Researcher: The target is 5-carboxymethyl-2-hydroxymuconate Delta-isomerase from Alphaproteobacteria: MPHVVIEYFTEDPLDRTAVLQTALDTAAGSGVMNRADIKVRLVPSEAILMGDGRSSFLHVTISMLTGRTDEAKLAVAQAMTGALRDLCPQIGAISTDIRDMNPACYKKSLAE

The starting nanobody, numbered sequentially along its chain, is: QVKLEESGGGLVQAGGSLRLSCAASGRTSSINLVGWFRQTPGKERELVAAIIWAIDYKHYADSVKGRFTISRDNAKSTVYLQMNSLKPEDTAVYYCAALVKGEGDFYWGPGTQVTVSS

Folding the sequences together gives this model.
């Protein structure tokens, strides 16, 4: 039941639809999560101050249930970061982090 | 089950080229991501290049970008790694690995040695 949250800030043009689609396609194509379960969203930052002086960033947090090795998660994180870098050469910093959700403490409800 | 076998490794001089092949057999329709990893003694395996099968997206590590090309032949269930402008630093055992739908870890090939002499 993956959540893909993309926090970002940039003053340059950003194709938000392409970012969302690229993140969904990369996550689904990895094989570690099912496309129908993925929830991708963008979260803009109001302002930033980065210690290295960069003026833009894009950070992906992927939260999914346990059951994948660190090696598999890292491969997905590398592919995600690479795909978004290819799409967004103008963004100063791009990063991806994958976190396990505890299945004993997770619940979902879907409306019909 | 998916079985992977690499070929094409060997000894080459710096500046030379090699082409690695990874033949997949078994339940190959379930493969989602295929990667080439490399490992030197005493270090963790590192991802060199990957292809996401469904969208034909190709990822490269910075250290090989512009020199290595990953490709596939869907009819033969085979993935290739073309390695050009080889450097001594590229010396490693190269592994083909696949993520399969519903699995939490890679299936691994046995590896092939690439040695780049200066």
């Amino acid at each position: 039941m993956p959540h893909v949250v993309i926090e970002y800030f940039t003053e340059d043009p950003l194709d938000r639809t392409a970012v969302l689609q690229t993140a969904l396609d990369t996550a689904a194509g990895s094989g570690v999560m099912n496309r129908a379960d993925i929830k991708v969203r963008l979260v803009p930052s109001e302002a930033i101050l980065m210690g290295d002086g960069r003026s833009s960033f894009l950070h992906v947090t992927i939260s999914m249930l346990t059951g994948r090795t660190d090696e598999a998660k890292l491969a997905v994180a590398q592919a995600m970061t690479g795909a978004l870098r290819d799409l967004c050469p103008q963004i100063g910093a791009i990063s991806t982090d994958i976190r396990d959700m505890n299945p004993a403490c997770y619940k979902k409800s879907l409306a019909e | 089950q998916v079985k992977l076998e690499e070929s094409g490794g060997g000894l080459v001089q710096a500046g030379g080229s090699l082409r690695l092949s990874c033949a997949a057999s078994g339940r190959t329709s379930s493969i989602n991501l295929v990667g080439w990893f490399r490992q030197t003694p005493g270090k963790e395996r590192e991802l060199v290049a990957a292809i996401i099968w469904a969208i034909d997206y190709k990822h490269y590590a910075d250290s090989v970008k512009g020199r290595f090309t990953i490709s596939r032949d869907n009819a033969k269930s085979t993935v290739y790694l073309q390695m050009n402008s080889l450097k001594p630093e590229d010396t490693a055992v190269y592994y083909c690995a696949a993520l399969v739908k519903g699995e939490g870890d890679f299936y691994w090939g046995p590896g092939t040695q690439v040695t780049v002499s200066s």

How does it sit?

Modeller: Every structure and outcome here is computed, not measured. The binder's CDR1 and CDR2 meet target residues D25 to G31, and CDR2 also reaches G82 to D86. CDR3 lies against the target's T69 loop and the following helix, where binder framework residue R45 forms a salt bridge with E71.

Researcher: Binder G102 grazes target G31, and binder F106 packs against target A72 and A75. What happens to binding with G102I and F106I?

Modeller: Predicted binding drops sharply, and no reliable pose emerges. Both substitutions put branched side chains into CDR3, and this step cannot separate their effects.

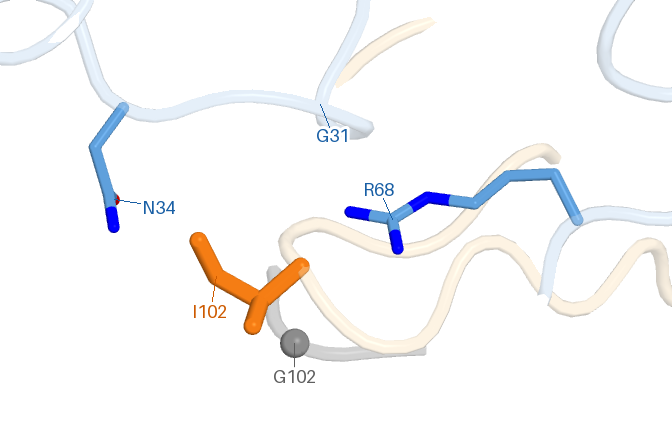
G102I near target G31, N34 and R68, with the old side chain gray, the new one orange and target residues blue. Only one of the repeated predictions is pictured each time, with dashes for its possible hydrogen bonds; only those that persist from model to model count as bonds in the text.

Researcher: Binder N32 rests on target G31, and binder G104 makes a backbone-to-backbone hydrogen bond with target T69. Claim: N32A with G104E binds better. Agree?

Modeller: Disagree; it is predicted to bind worse. Its placement is uncertain, so no new contacts explain the decline.

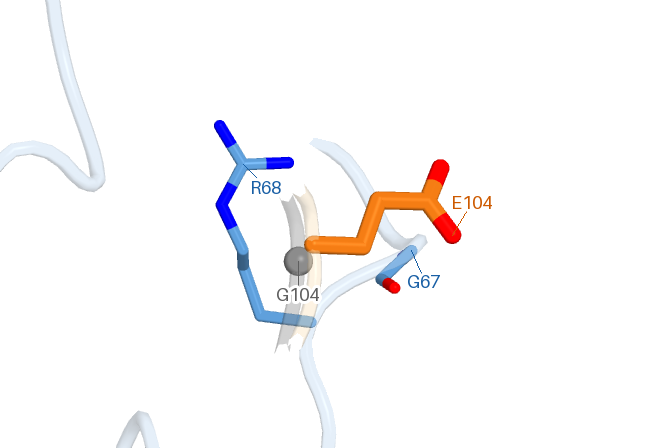
G104E beside target G67 and R68.

Researcher: Binder D105 packs against and hydrogen-bonds to target T69, near the like-charged E71. Does D105N attach better?

Modeller: No, it is predicted to attach far less well, with no dependable pose. Removing charge repulsion sounds helpful, and the contacts leave this loss unexplained.

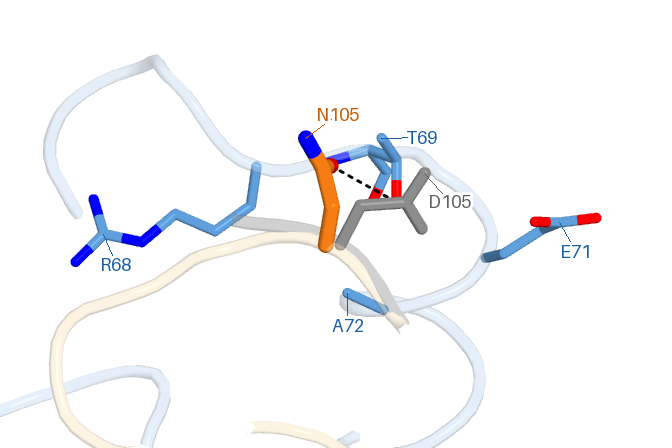
D105N among target R68, T69, E71 and A72.

Researcher: Binder I55 leans on target D25. Binder Y57 packs against target A83 and hydrogen-bonds to D86 and the backbone of G82 and A83. Is I55N with Y57T better or worse?

Modeller: Much worse in the prediction, and the pose is unresolved. Threonine is probably too short to replace tyrosine's bonds, though I55N may contribute.

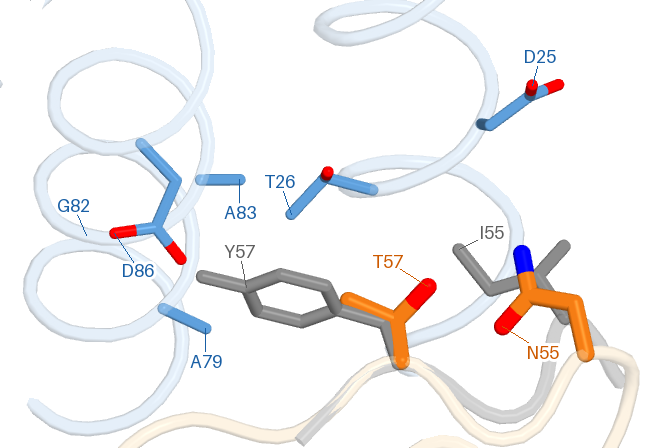
Y57T and I55N, laid onto the earlier design's pose, with target D25, T26, A79, G82, A83 and D86.

Researcher: How would binding shift with F106N alone, replacing the ring against target A72 and A75?

Modeller: It is expected to weaken greatly, with no settled pose. A small polar amide is probably a poor cover for two alanine methyl groups.

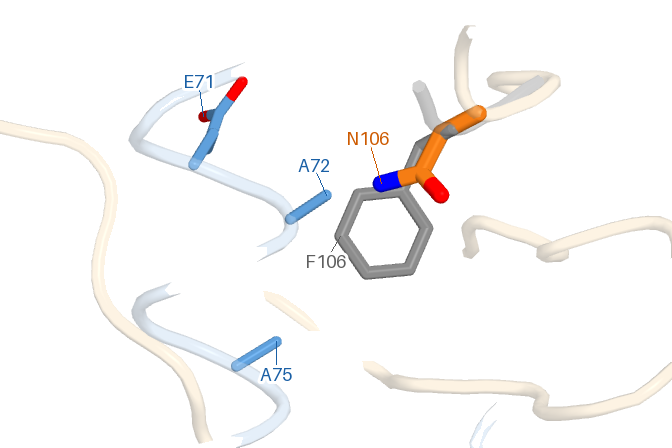
F106N, laid onto the earlier design's pose, with target E71, A72 and A75.

Researcher: Predict the consequence of G104E alone, at the backbone bond to target T69.

Modeller: Much weaker predicted engagement, without a trustworthy pose. Glycine may allow a close approach or backbone bend that a side chain hinders.

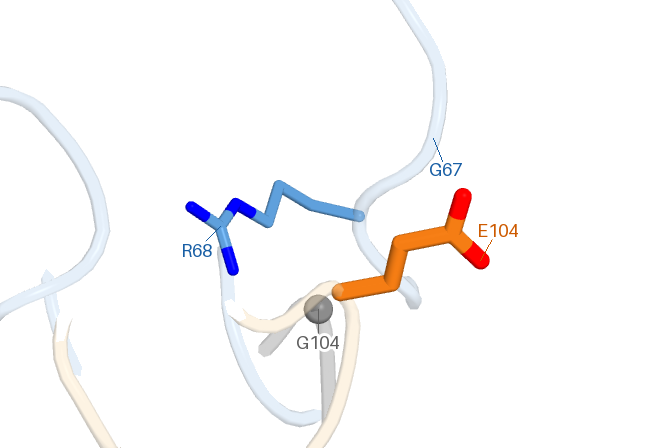
G104E near target G67 and R68.

Researcher: What happens with Y57K, replacing the tyrosine that bonds to target G82, A83 and D86?

Modeller: Predicted binding falls steeply, and the binder finds no convincing placement. Lysine could pair with aspartate, but presumably cannot match the rigid ring and its hydroxyl.

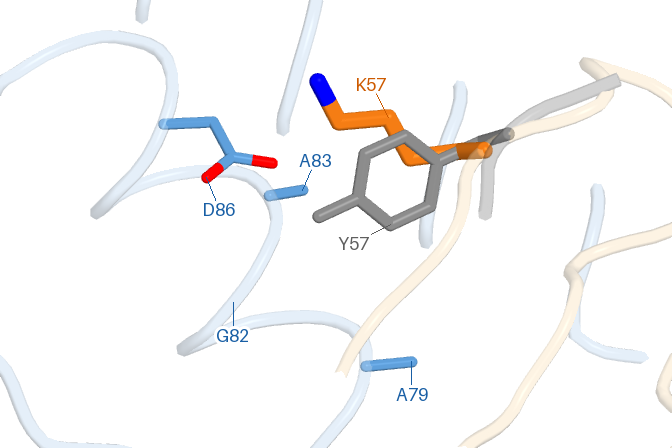
Y57K with target A79, G82, A83 and D86.

Researcher: Binder I55 contacts target D25, while binder L99 brushes target S30, V32, A72 and V76. Claim: I55Y with L99Q binds better.

Modeller: Disagree; it is modelled as far worse, with no clear pose. Tyrosine might crowd the helix, or glutamine might suit its largely nonpolar surroundings poorly.

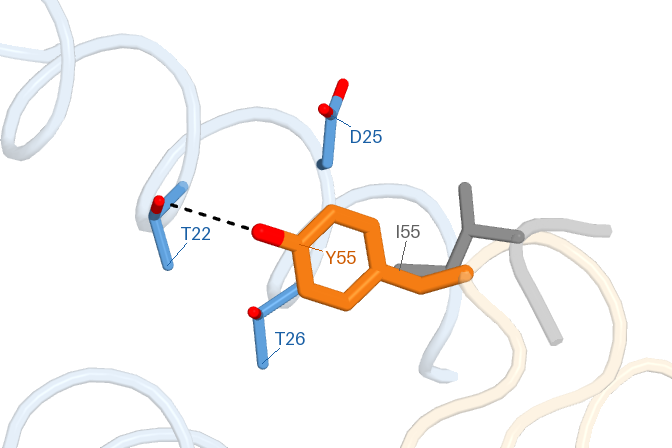
I55Y beside target T22, D25 and T26.

Researcher: Binder L33 packs against target S30. Does L33F attach better?

Modeller: Yes, it is predicted to attach better, and it becomes the best design so far. Phenylalanine keeps S30 and reaches target A75 and A79, apparently bridging two helices with its larger nonpolar face.

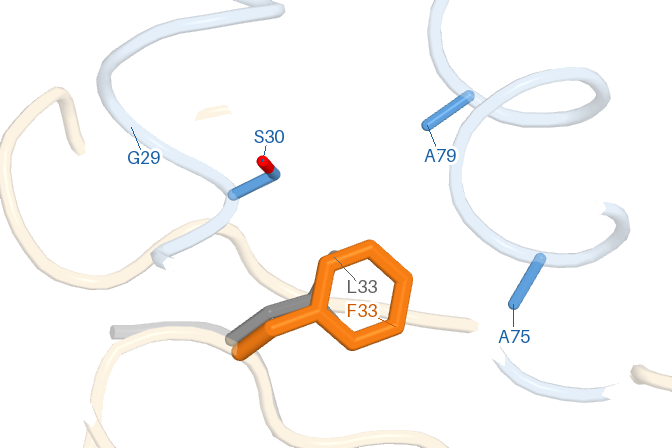
L33F with target G29, S30, A75 and A79.

Researcher: With F33 carried forward, binder I55 still rests on target D25, and binder K101 skims target G31 and N34. Is I55N with K101L better or worse?

Modeller: Worse, by prediction. N55 only grazes D25, and L101 lightly meets target G31 and M33. Lost packing at 55 is a plausible cause, but it is not isolated.

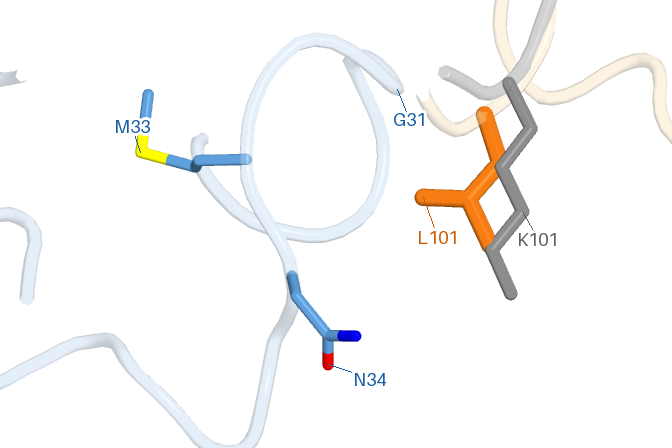
K101L near target G31, M33 and N34.

Researcher: Binder I52 covers target T26 and G29, while binder Y57 packs on target A83 and bonds to its backbone and D86. How would I52V with Y57H shift binding?

Modeller: It would likely weaken. Valine keeps G29 but loses T26. Histidine retains both A83 interactions, but packs against D86 without the hydrogen bond. Both replacements may simply be too short.

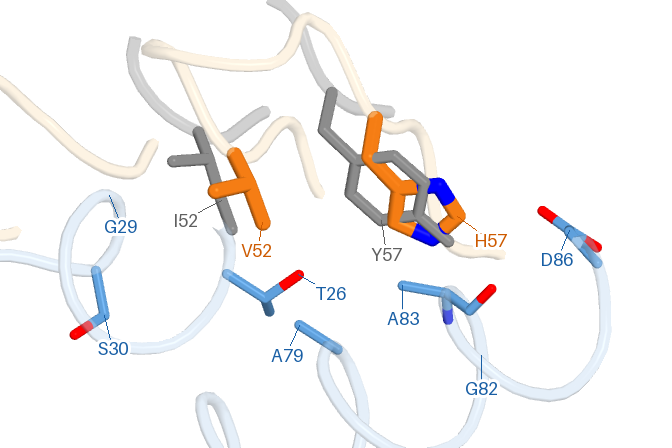
Y57H and I52V with target T26, G29, S30, A79, G82, A83 and D86.

Researcher: Predict the consequence of G104W, where the glycine bonds to target T69's backbone.

Modeller: Far weaker engagement is predicted. Tryptophan packs against target G67 and R68, but the backbone bond disappears. Together with G104E, this suggests the position has little room for a large side chain.

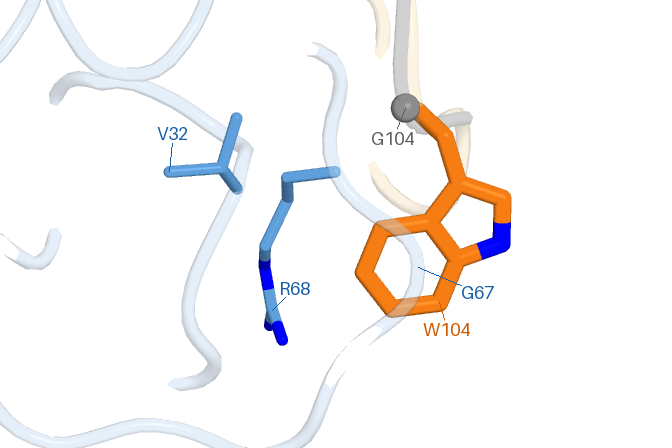
G104W with target V32, G67 and R68.

Researcher: What happens with F106I alone, at the contact with target A72 and A75?

Modeller: Computed binding decreases greatly, leaving no credible pose. Isoleucine is hydrophobic too, so the flat ring's shape and reach probably matter.

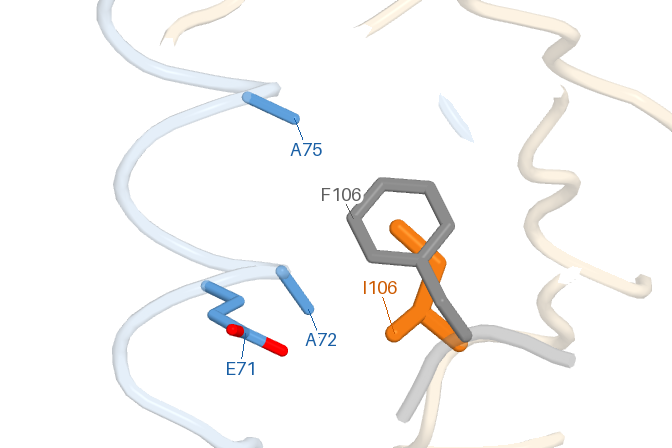
F106I beside target E71, A72 and A75.

Researcher: Binder N32 packs against target G31. Claim: N32V binds better than the best design so far.

Modeller: Disagree; it is predicted to bind worse. Valine still packs against G31, so the contacts offer no clear explanation, though its branching may fit awkwardly.

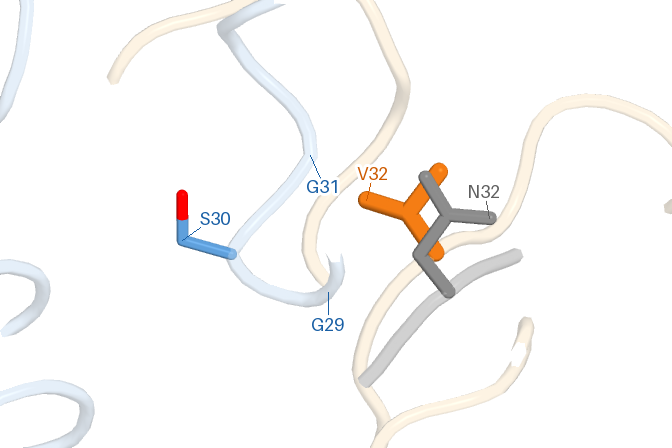
N32V with target G29, S30 and G31.

Researcher: Does the binder attach better after Y57Q, replacing the tyrosine against target A83 and D86?

Modeller: No, predicted attachment is much poorer, and the pose is uncertain. Glutamine can hydrogen-bond but lacks a ring, which seems important for presenting a polar group here.

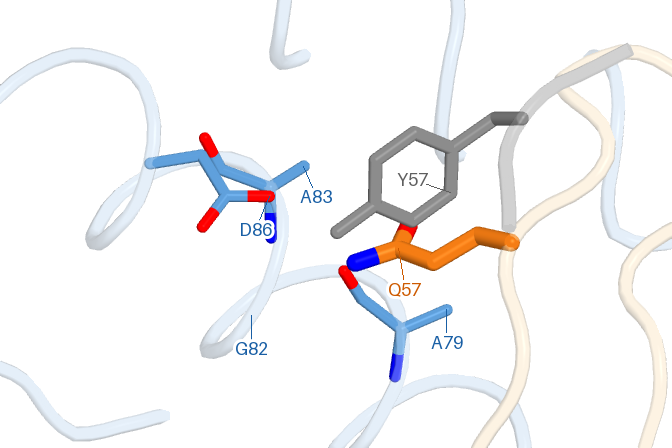
Y57Q with target A79, G82, A83 and D86.

Researcher: Is N32A alone, at the contact with target G31, better or worse?

Modeller: Far better in the prediction, making it the best design so far. Alanine only lightly touches target G29, S30 and G31. A small side chain may let CDR1 settle where asparagine and valine are too bulky. Its earlier pairing with G104E, on the starting design, probably hid this benefit.

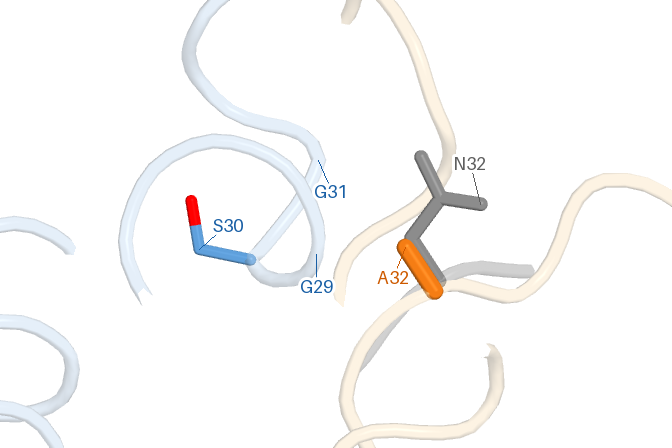
N32A with target G29, S30 and G31.

Researcher: With A32 carried forward, binder F33 packs against target S30 and A75. How would F33Y shift binding?

Modeller: It is expected to weaken markedly. Tyrosine keeps A75 but loses S30, although binder F106 gains contact with target E71. The added hydroxyl may lack room or a partner between the helices.

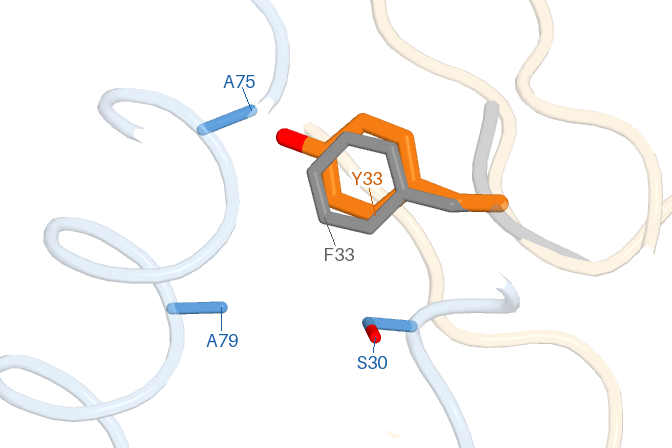
F33Y with target S30, A75 and A79.

Researcher: Binder W53 has no lasting target contact, and binder D105 packs against and hydrogen-bonds to target T69. Predict the consequence of W53I with D105F.

Modeller: Stronger predicted engagement, so both are kept. I53 makes no steady contact either, and F105 just brushes target T69 and A72. Binder F106 gains packing on target E71 while binder W108 loses it. CDR3 may sit differently, but neither substitution can be credited alone. Since D105N fared badly, charge removal is not a sufficient explanation.

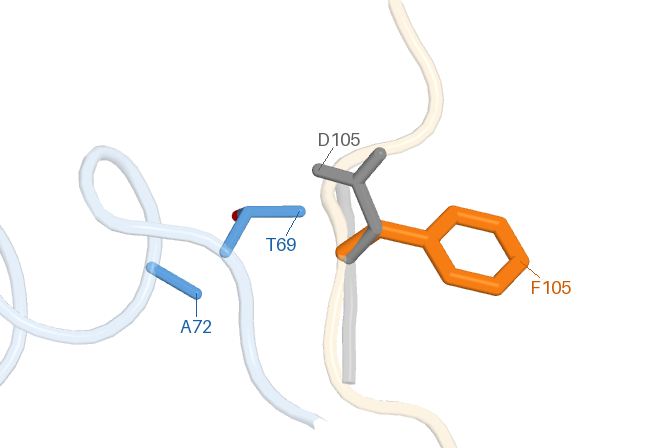
D105F near target T69 and A72.

Researcher: Which design is best overall?

Modeller: The one carrying N32A, L33F, W53I and D105F, with a confidently modelled interface and far better predicted binding than the start: QVKLEESGGGLVQAGGSLRLSCAASGRTSSIAFVGWFRQTPGKERELVAAIIIAIDYKHYADSVKGRFTISRDNAKSTVYLQMNSLKPEDTAVYYCAALVKGEGFFYWGPGTQVTVSS

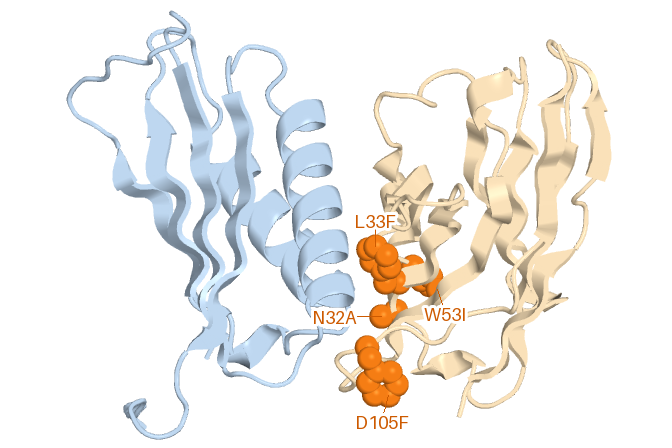
The final complex, with the target pale blue, the binder pale orange and side chains differing from the start as orange spheres.

Researcher: What does this target want from a binder?

Modeller: The predictions favor aromatic rings against its alanine-rich helix: binder F33 on target A75, F106 on E71, A72 and A75, and Y57 on A83, with hydrogen bonds to D86 and the backbone of G82 and A83. Binder L47 and H59 add packing along that helix. Binder I52 and I55 cover target D25, T26 and G29, though they were only changed in paired substitutions.

Near the target's loops, the predictions favor small residues: alanine at binder position 32, and glycines at 102 and 104, whose backbones bond to target G31 and T69. They disfavor large side chains at 104, valine at 32, a hydroxyl on the ring at 33, asparagine at 105, and giving up the tyrosine at 57 or the phenylalanine at 106.